# Binding a GyrI-like protein, swap by swap

The target is a GyrI-like domain-containing protein from an unclassified Methylosinus.

Target sequence: MNVEIVDLAPIRAHLLEHKGPVASIPETWAALWRWHMQAGLAGQALYPIGVSYGDPEADCGFRYCAGLVFPERVAASDDVTTADIPGGRYASYRHVGPYGGIAAAFQKLYGEWLPTSGHEPADRPALEIYRNTPCDAPPEGLITDLLVPVK

Starting minibinder, 91 residues: GKKLKKIKKILKDLEKIVKDNPDANEEDLDSVYELAEKAEEAEKADEEEKKKLRNKIKDSIESLANILLMEIKDEEDRKKIRELMKKLKKI

The target site has a helical face carrying Trp29, Ala30, Trp33, Arg34 and Met37, a loop at Ala42 and Gly43, and another loop from Thr133 to Pro138. The binder lays helix 3 across all three. Its helix 2 offers acidic side chains to target Arg34, and its helix 4 meets the loop around target Cys135.

All structures and binding effects here, however plausible, are computed rather than measured.

## 1. D28P

Binder Asp28, in helix 2, forms a salt bridge with target Arg34. Does D28P reduce the binder's affinity?

Prediction: Yes, it reduces it. Pro28 touches target Met37, but binder positions 27 and 28 both lose their bridges to Arg34. Proline removes a charge and probably distorts the helix.

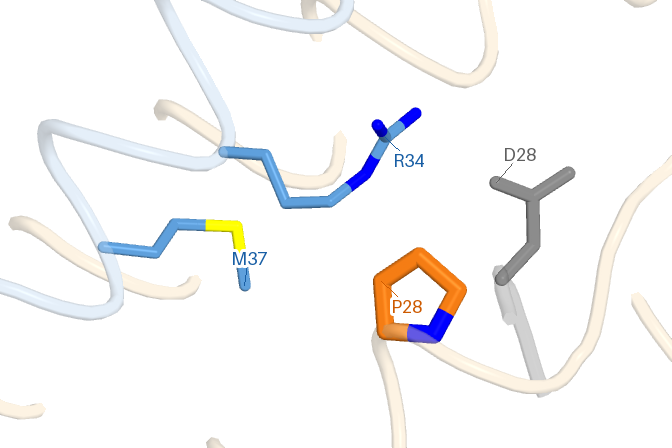
D28P near target Arg34 and Met37, with the old side chain gray, the new one orange and target residues blue. Here and below, any dashes link polar atoms that lie close in one sampled model; the text counts only contacts that most of the models share.

## 2. A65M+I67R

In binder helix 3, Ala65 grazes target Cys135, while Ile67 rests against target Ala30, Trp33 and Arg34. Does A65M+I67R bind better or worse than the running best?

Prediction: Far worse. No reliable bound arrangement emerges. Arginine may suit a largely nonpolar patch beside Arg34 poorly, but neither swap is tested alone.

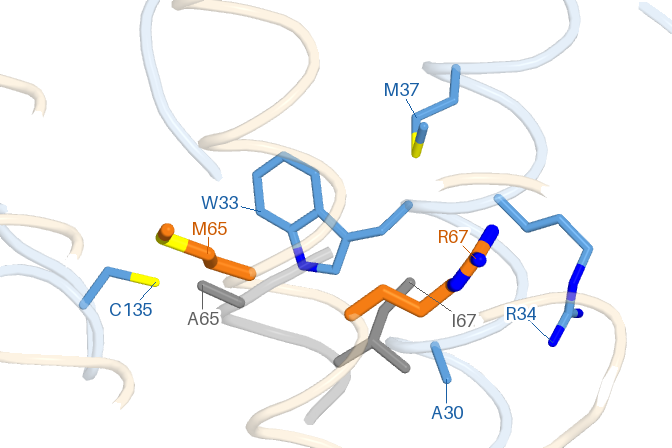
A65M+I67R with target Ala30, Trp33, Arg34, Met37 and Cys135.

## 3. E71S

Binder Glu71, in helix 3, also bridges to target Arg34. After E71S, does the binder attach better?

Prediction: No, about as before. Ser71 makes no lasting target contact. The bridge seems dispensable, perhaps because binder Glu27 and Asp28 still pair with Arg34. The swap is not kept.

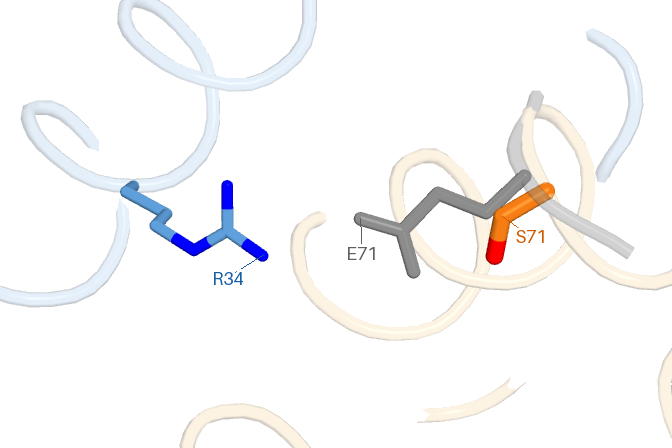
E71S beside target Arg34.

## 4. N66R+L69R

In helix 3, binder Asn66 lies against target Trp33 and Cys135, hydrogen-bonding to Thr133 and the Cys135 backbone. Binder Leu69 covers target Pro134 and Cys135. Would N66R+L69R be preferred over the running best?

Prediction: No, the running best binds far better. Arg66 touches Trp33 and Thr133 without the old hydrogen bonds, and Arg69 bonds to the Pro134 backbone. Both lose Cys135. Two long cations probably fit this uncharged patch badly, though their effects cannot be separated.

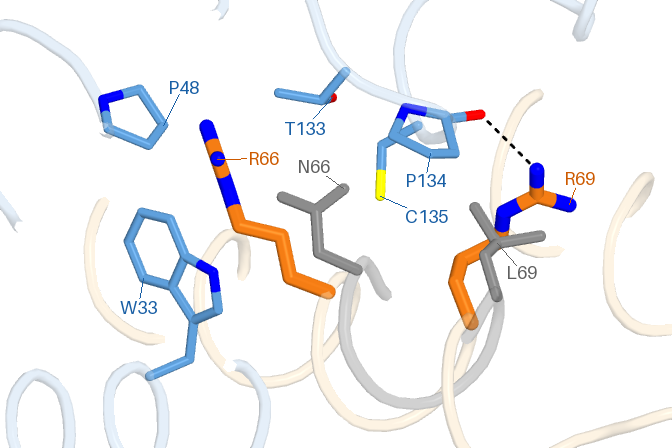
N66R+L69R with target Trp33, Thr133, Pro134 and Cys135.

## 5. E27G

Binder Glu27, in helix 2, leans on target Arg34 and forms a salt bridge with it. Is E27G at least as good as the running best?

Prediction: Yes, it roughly matches it. Gly27 hardly reaches Arg34, but the binder's remaining acids may suffice. The starting design stays in place.

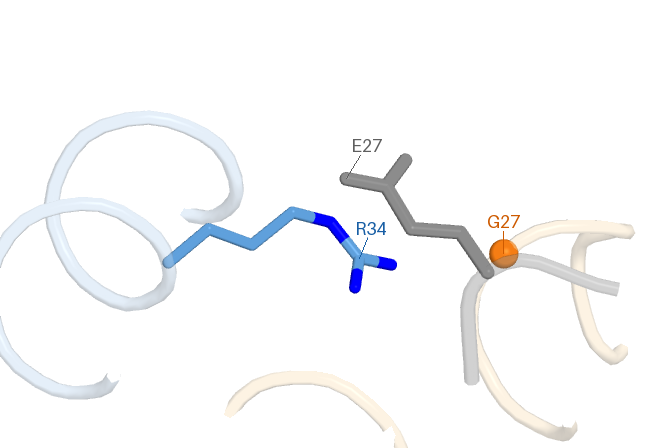
E27G beside target Arg34.

## 6. A65R

Binder Ala65 only brushes target Cys135. Does A65R reduce affinity?

Prediction: Yes, it reduces it sharply. Arg65 contacts Cys135, but binder Glu62 loses that contact and binder Asn66 loses both hydrogen bonds. A bulky, charged residue here probably disturbs how the target loop sits against the binder.

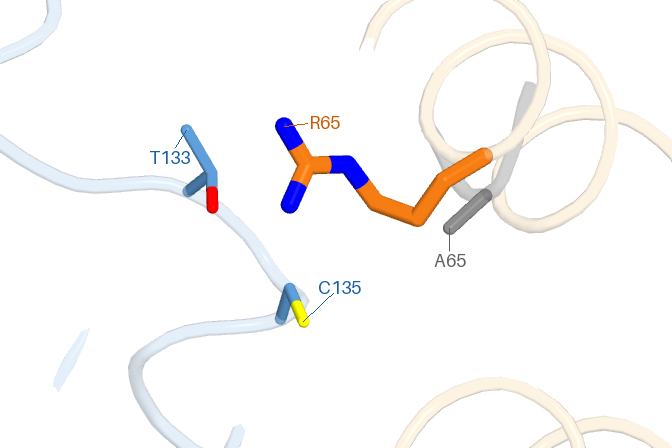
A65R near target Thr133 and Cys135.

## 7. M85K

Binder Met85, in helix 4, sits against target Cys135. Does M85K leave binding better or worse?

Prediction: Far worse. The binder can no longer be placed confidently on the target. Lysine likely brings an unpaired charge into the nonpolar packing around Cys135.

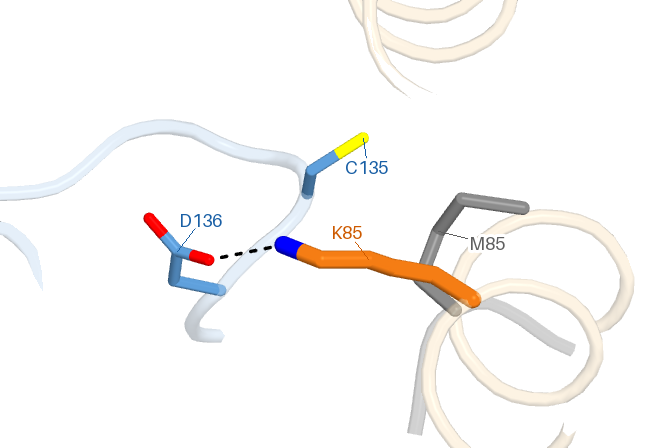
M85K near target Cys135 and Asp136.

## 8. K56Y

Binder Lys56, in helix 3, touches target Ala42. Does the binder attach better after K56Y?

Prediction: No, about as before. Tyr56 instead meets target Gly40 and hydrogen-bonds to the Met37 backbone. This looks like an even trade at the interface edge, and it is not carried forward.

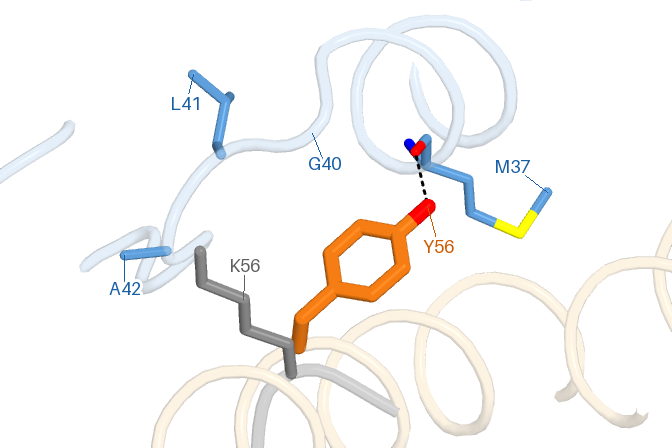
K56Y with target Met37, Gly40, Leu41 and Ala42.

## 9. I67Y+R82T

Binder Ile67 contacts target Ala30, Trp33 and Arg34, while binder Arg82, in helix 4, rests on target Pro138. Would I67Y+R82T be preferred for engaging the target?

Prediction: No, the running best binds far better. Tyr67 keeps those neighbors and adds a hydrogen bond to Arg34, but Thr82 only grazes target Pro134. Binder Ser63 loses Trp33, and binder Leu69 loses target Cys135. The larger ring may shift helix 3, the shorter threonine may leave the loop unsupported, or both.

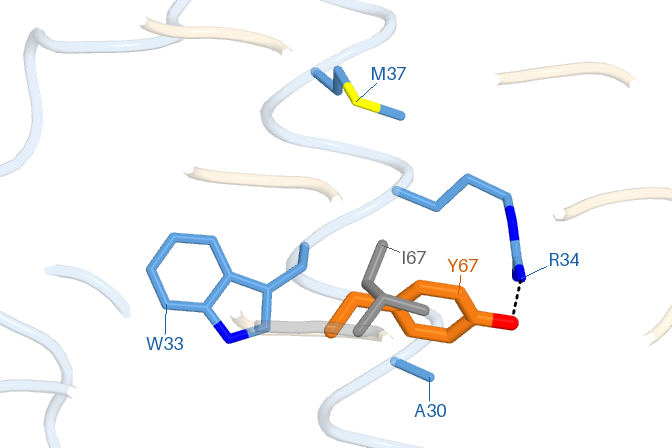
I67Y with target Ala30, Trp33, Arg34 and Met37.

## 10. L69Y

Binder Leu69 lies over target Pro134 and Cys135. With the running best as the bar, does L69Y clear it?

Prediction: Yes, it about matches it, though it is not kept. Tyr69 retains only Pro134, binder Glu62 loses Cys135, and binder Asn66 loses both hydrogen bonds, while binder Arg82 gains target Ala137. Losing those bonds therefore seems insufficient to explain variants 4 and 6.

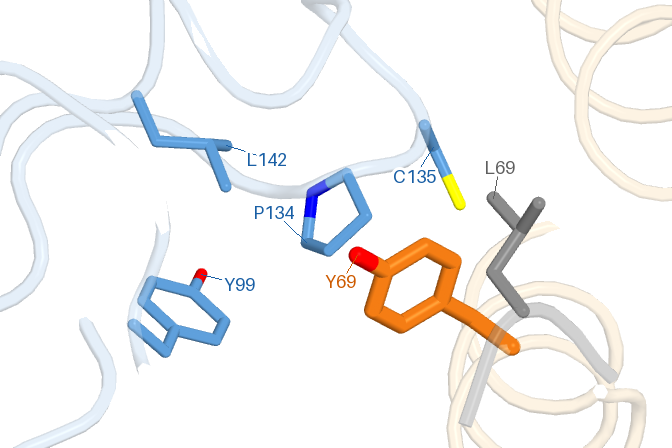
L69Y with target Tyr99, Pro134, Cys135 and Leu142.

## 11. D59A+S60N

In helix 3, binder Asp59 touches target Ala42 and hydrogen-bonds to the Gly43 backbone. Binder Ser60 touches target Met37. Does D59A+S60N reduce affinity?

Prediction: No, it raises it, and this variant becomes the running best. Both new residues contact Ala42, while the Gly43 bond disappears. The contacts do not explain the gain. Alanine's preference for helices may help, but neither swap can be credited alone.

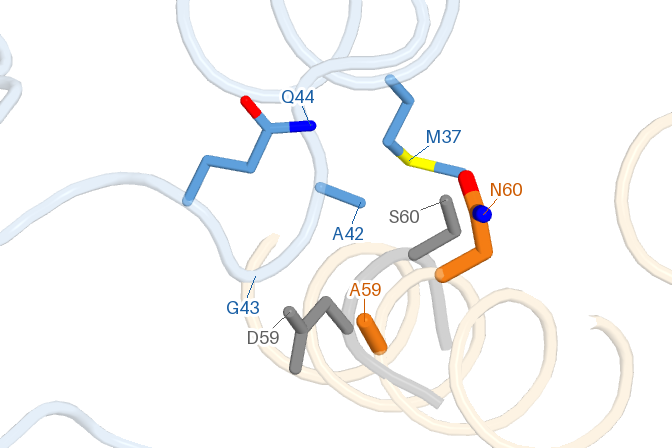
D59A+S60N with target Met37, Ala42, Gly43 and Gln44.

## 12. E71D

Binder Glu71 still bridges to target Arg34. Does E71D bind better or worse than the new running best?

Prediction: Worse. Asp71 has no stable target contact, binder Ala59 slides from target Ala42 to Gly43 and Gln44, and binder Ser63 loses target Met37. E71S lost the same bridge at no predicted cost, so the cause may instead be aspartate unsettling helix 3.

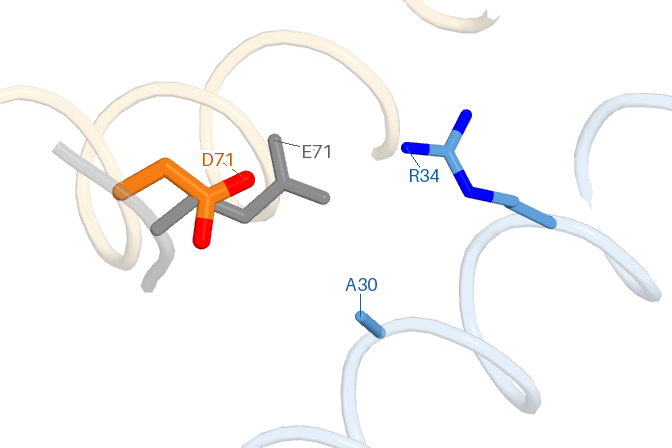
E71D near target Ala30 and Arg34.

## 13. E62W+M85L

Binder Glu62, in helix 3, and Met85, in helix 4, both touch target Cys135. After E62W+M85L, does the binder attach better?

Prediction: No, it attaches far less well. Both replacements still meet Cys135, and Trp62 adds target Gln44. However, binder Asn66 loses its bond to the Cys135 backbone, and binder Lys89 loses its salt bridge to target Asp136. Either the bulky ring or the branched leucine could fit the loop poorly.

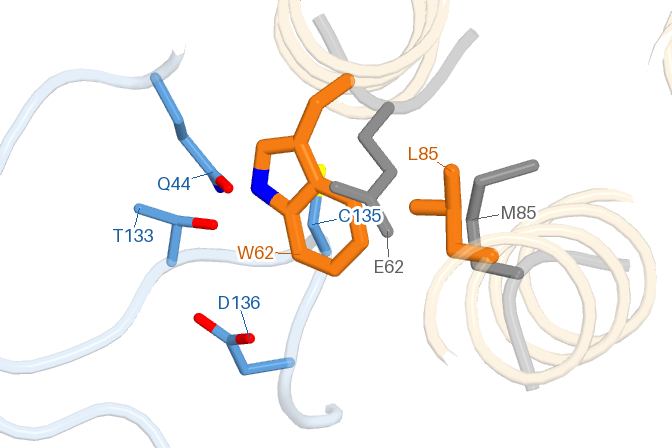
E62W+M85L with target Gln44, Thr133, Cys135 and Asp136.

## 14. N66M

Binder Asn66 contacts target Trp33 and Cys135, with hydrogen bonds to Thr133 and the Cys135 backbone. Would N66M be preferred over the running best?

Prediction: Yes, it binds better and is carried forward. Met66 gives up the hydrogen bonds but nestles against target Trp33, Thr133, Pro134 and Cys135. A flexible, nonpolar chain probably fills the space between helix and loop better than asparagine, without the charge of arginine.

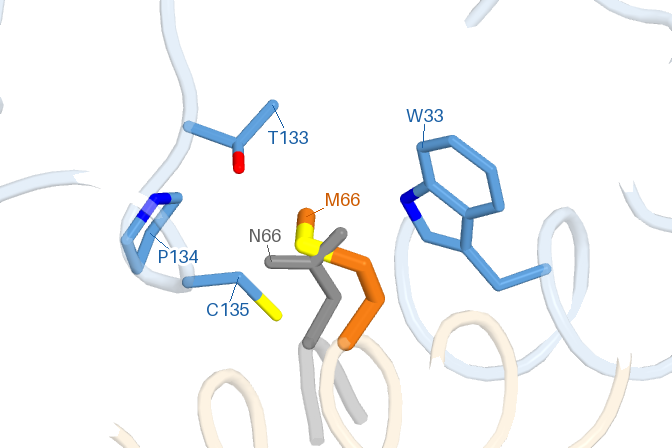
N66M with target Trp33, Thr133, Pro134 and Cys135.

## 15. S63D

Binder Ser63, in helix 3, touches target Met37. Is S63D at least as good as the running best?

Prediction: Yes, it surpasses it and is kept. Asp63 contacts target His36, Met37 and Ala42, hydrogen-bonding to His36 and the Met37 backbone. Aspartate apparently reaches polar partners that serine cannot.

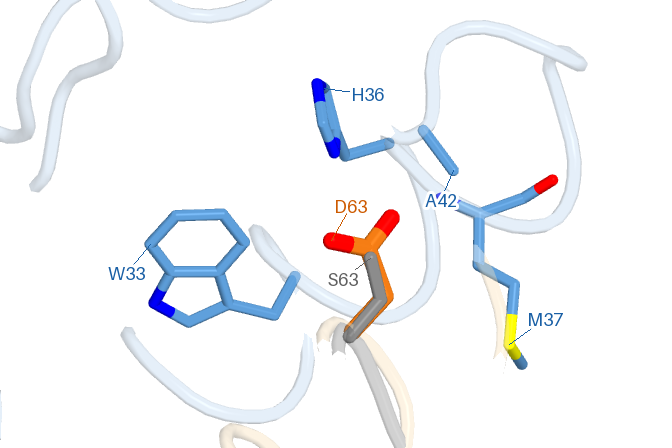
S63D with target Trp33, His36, Met37 and Ala42.

## What this target wants

The best design carries D59A+S60N+S63D+N66M and is predicted to bind far better than the start.

Final sequence: GKKLKKIKKILKDLEKIVKDNPDANEEDLDSVYELAEKAEEAEKADEEEKKKLRNKIKANIEDLAMILLMEIKDEEDRKKIRELMKKLKKI

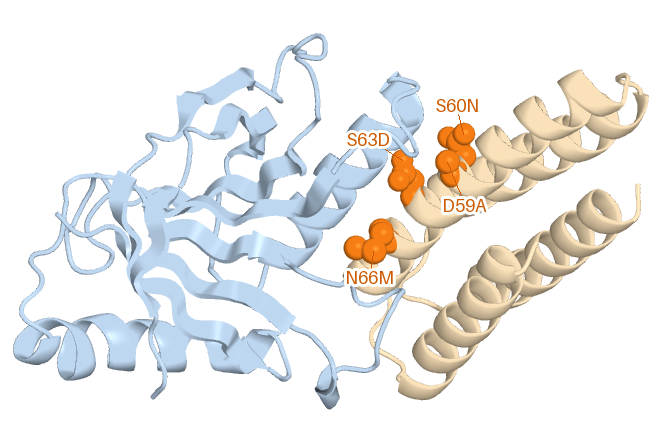
The final complex, with the target pale blue, the binder pale orange and the changed side chains as orange spheres.

The predictions favor a nonpolar center on binder helix 3. Met66 spans target Trp33 and the Cys135 loop, flanked by binder Ile67, Leu69 and Met70, and position 69 also tolerates tyrosine. Beside this center, they favor Asp63 as a hydrogen-bond partner for target His36, along with the binder pair Ala59 and Asn60.

On binder helix 4, they favor keeping Met85 against target Cys135, while binder Arg82 lies along the loop and Lys89 pairs with target Asp136. Acidic residues suit target Arg34, although binder Glu27 or Glu71 can each be spared in the starting design.

The predictions disfavor proline at binder position 28, aspartate at 71 and new positive charges around target Cys135. Variants with large aromatics at 62 or 67, or arginine at 67, also fare badly in the models, though each carries a second swap. Throughout, a close fit appears to matter more than simply adding hydrogen bonds.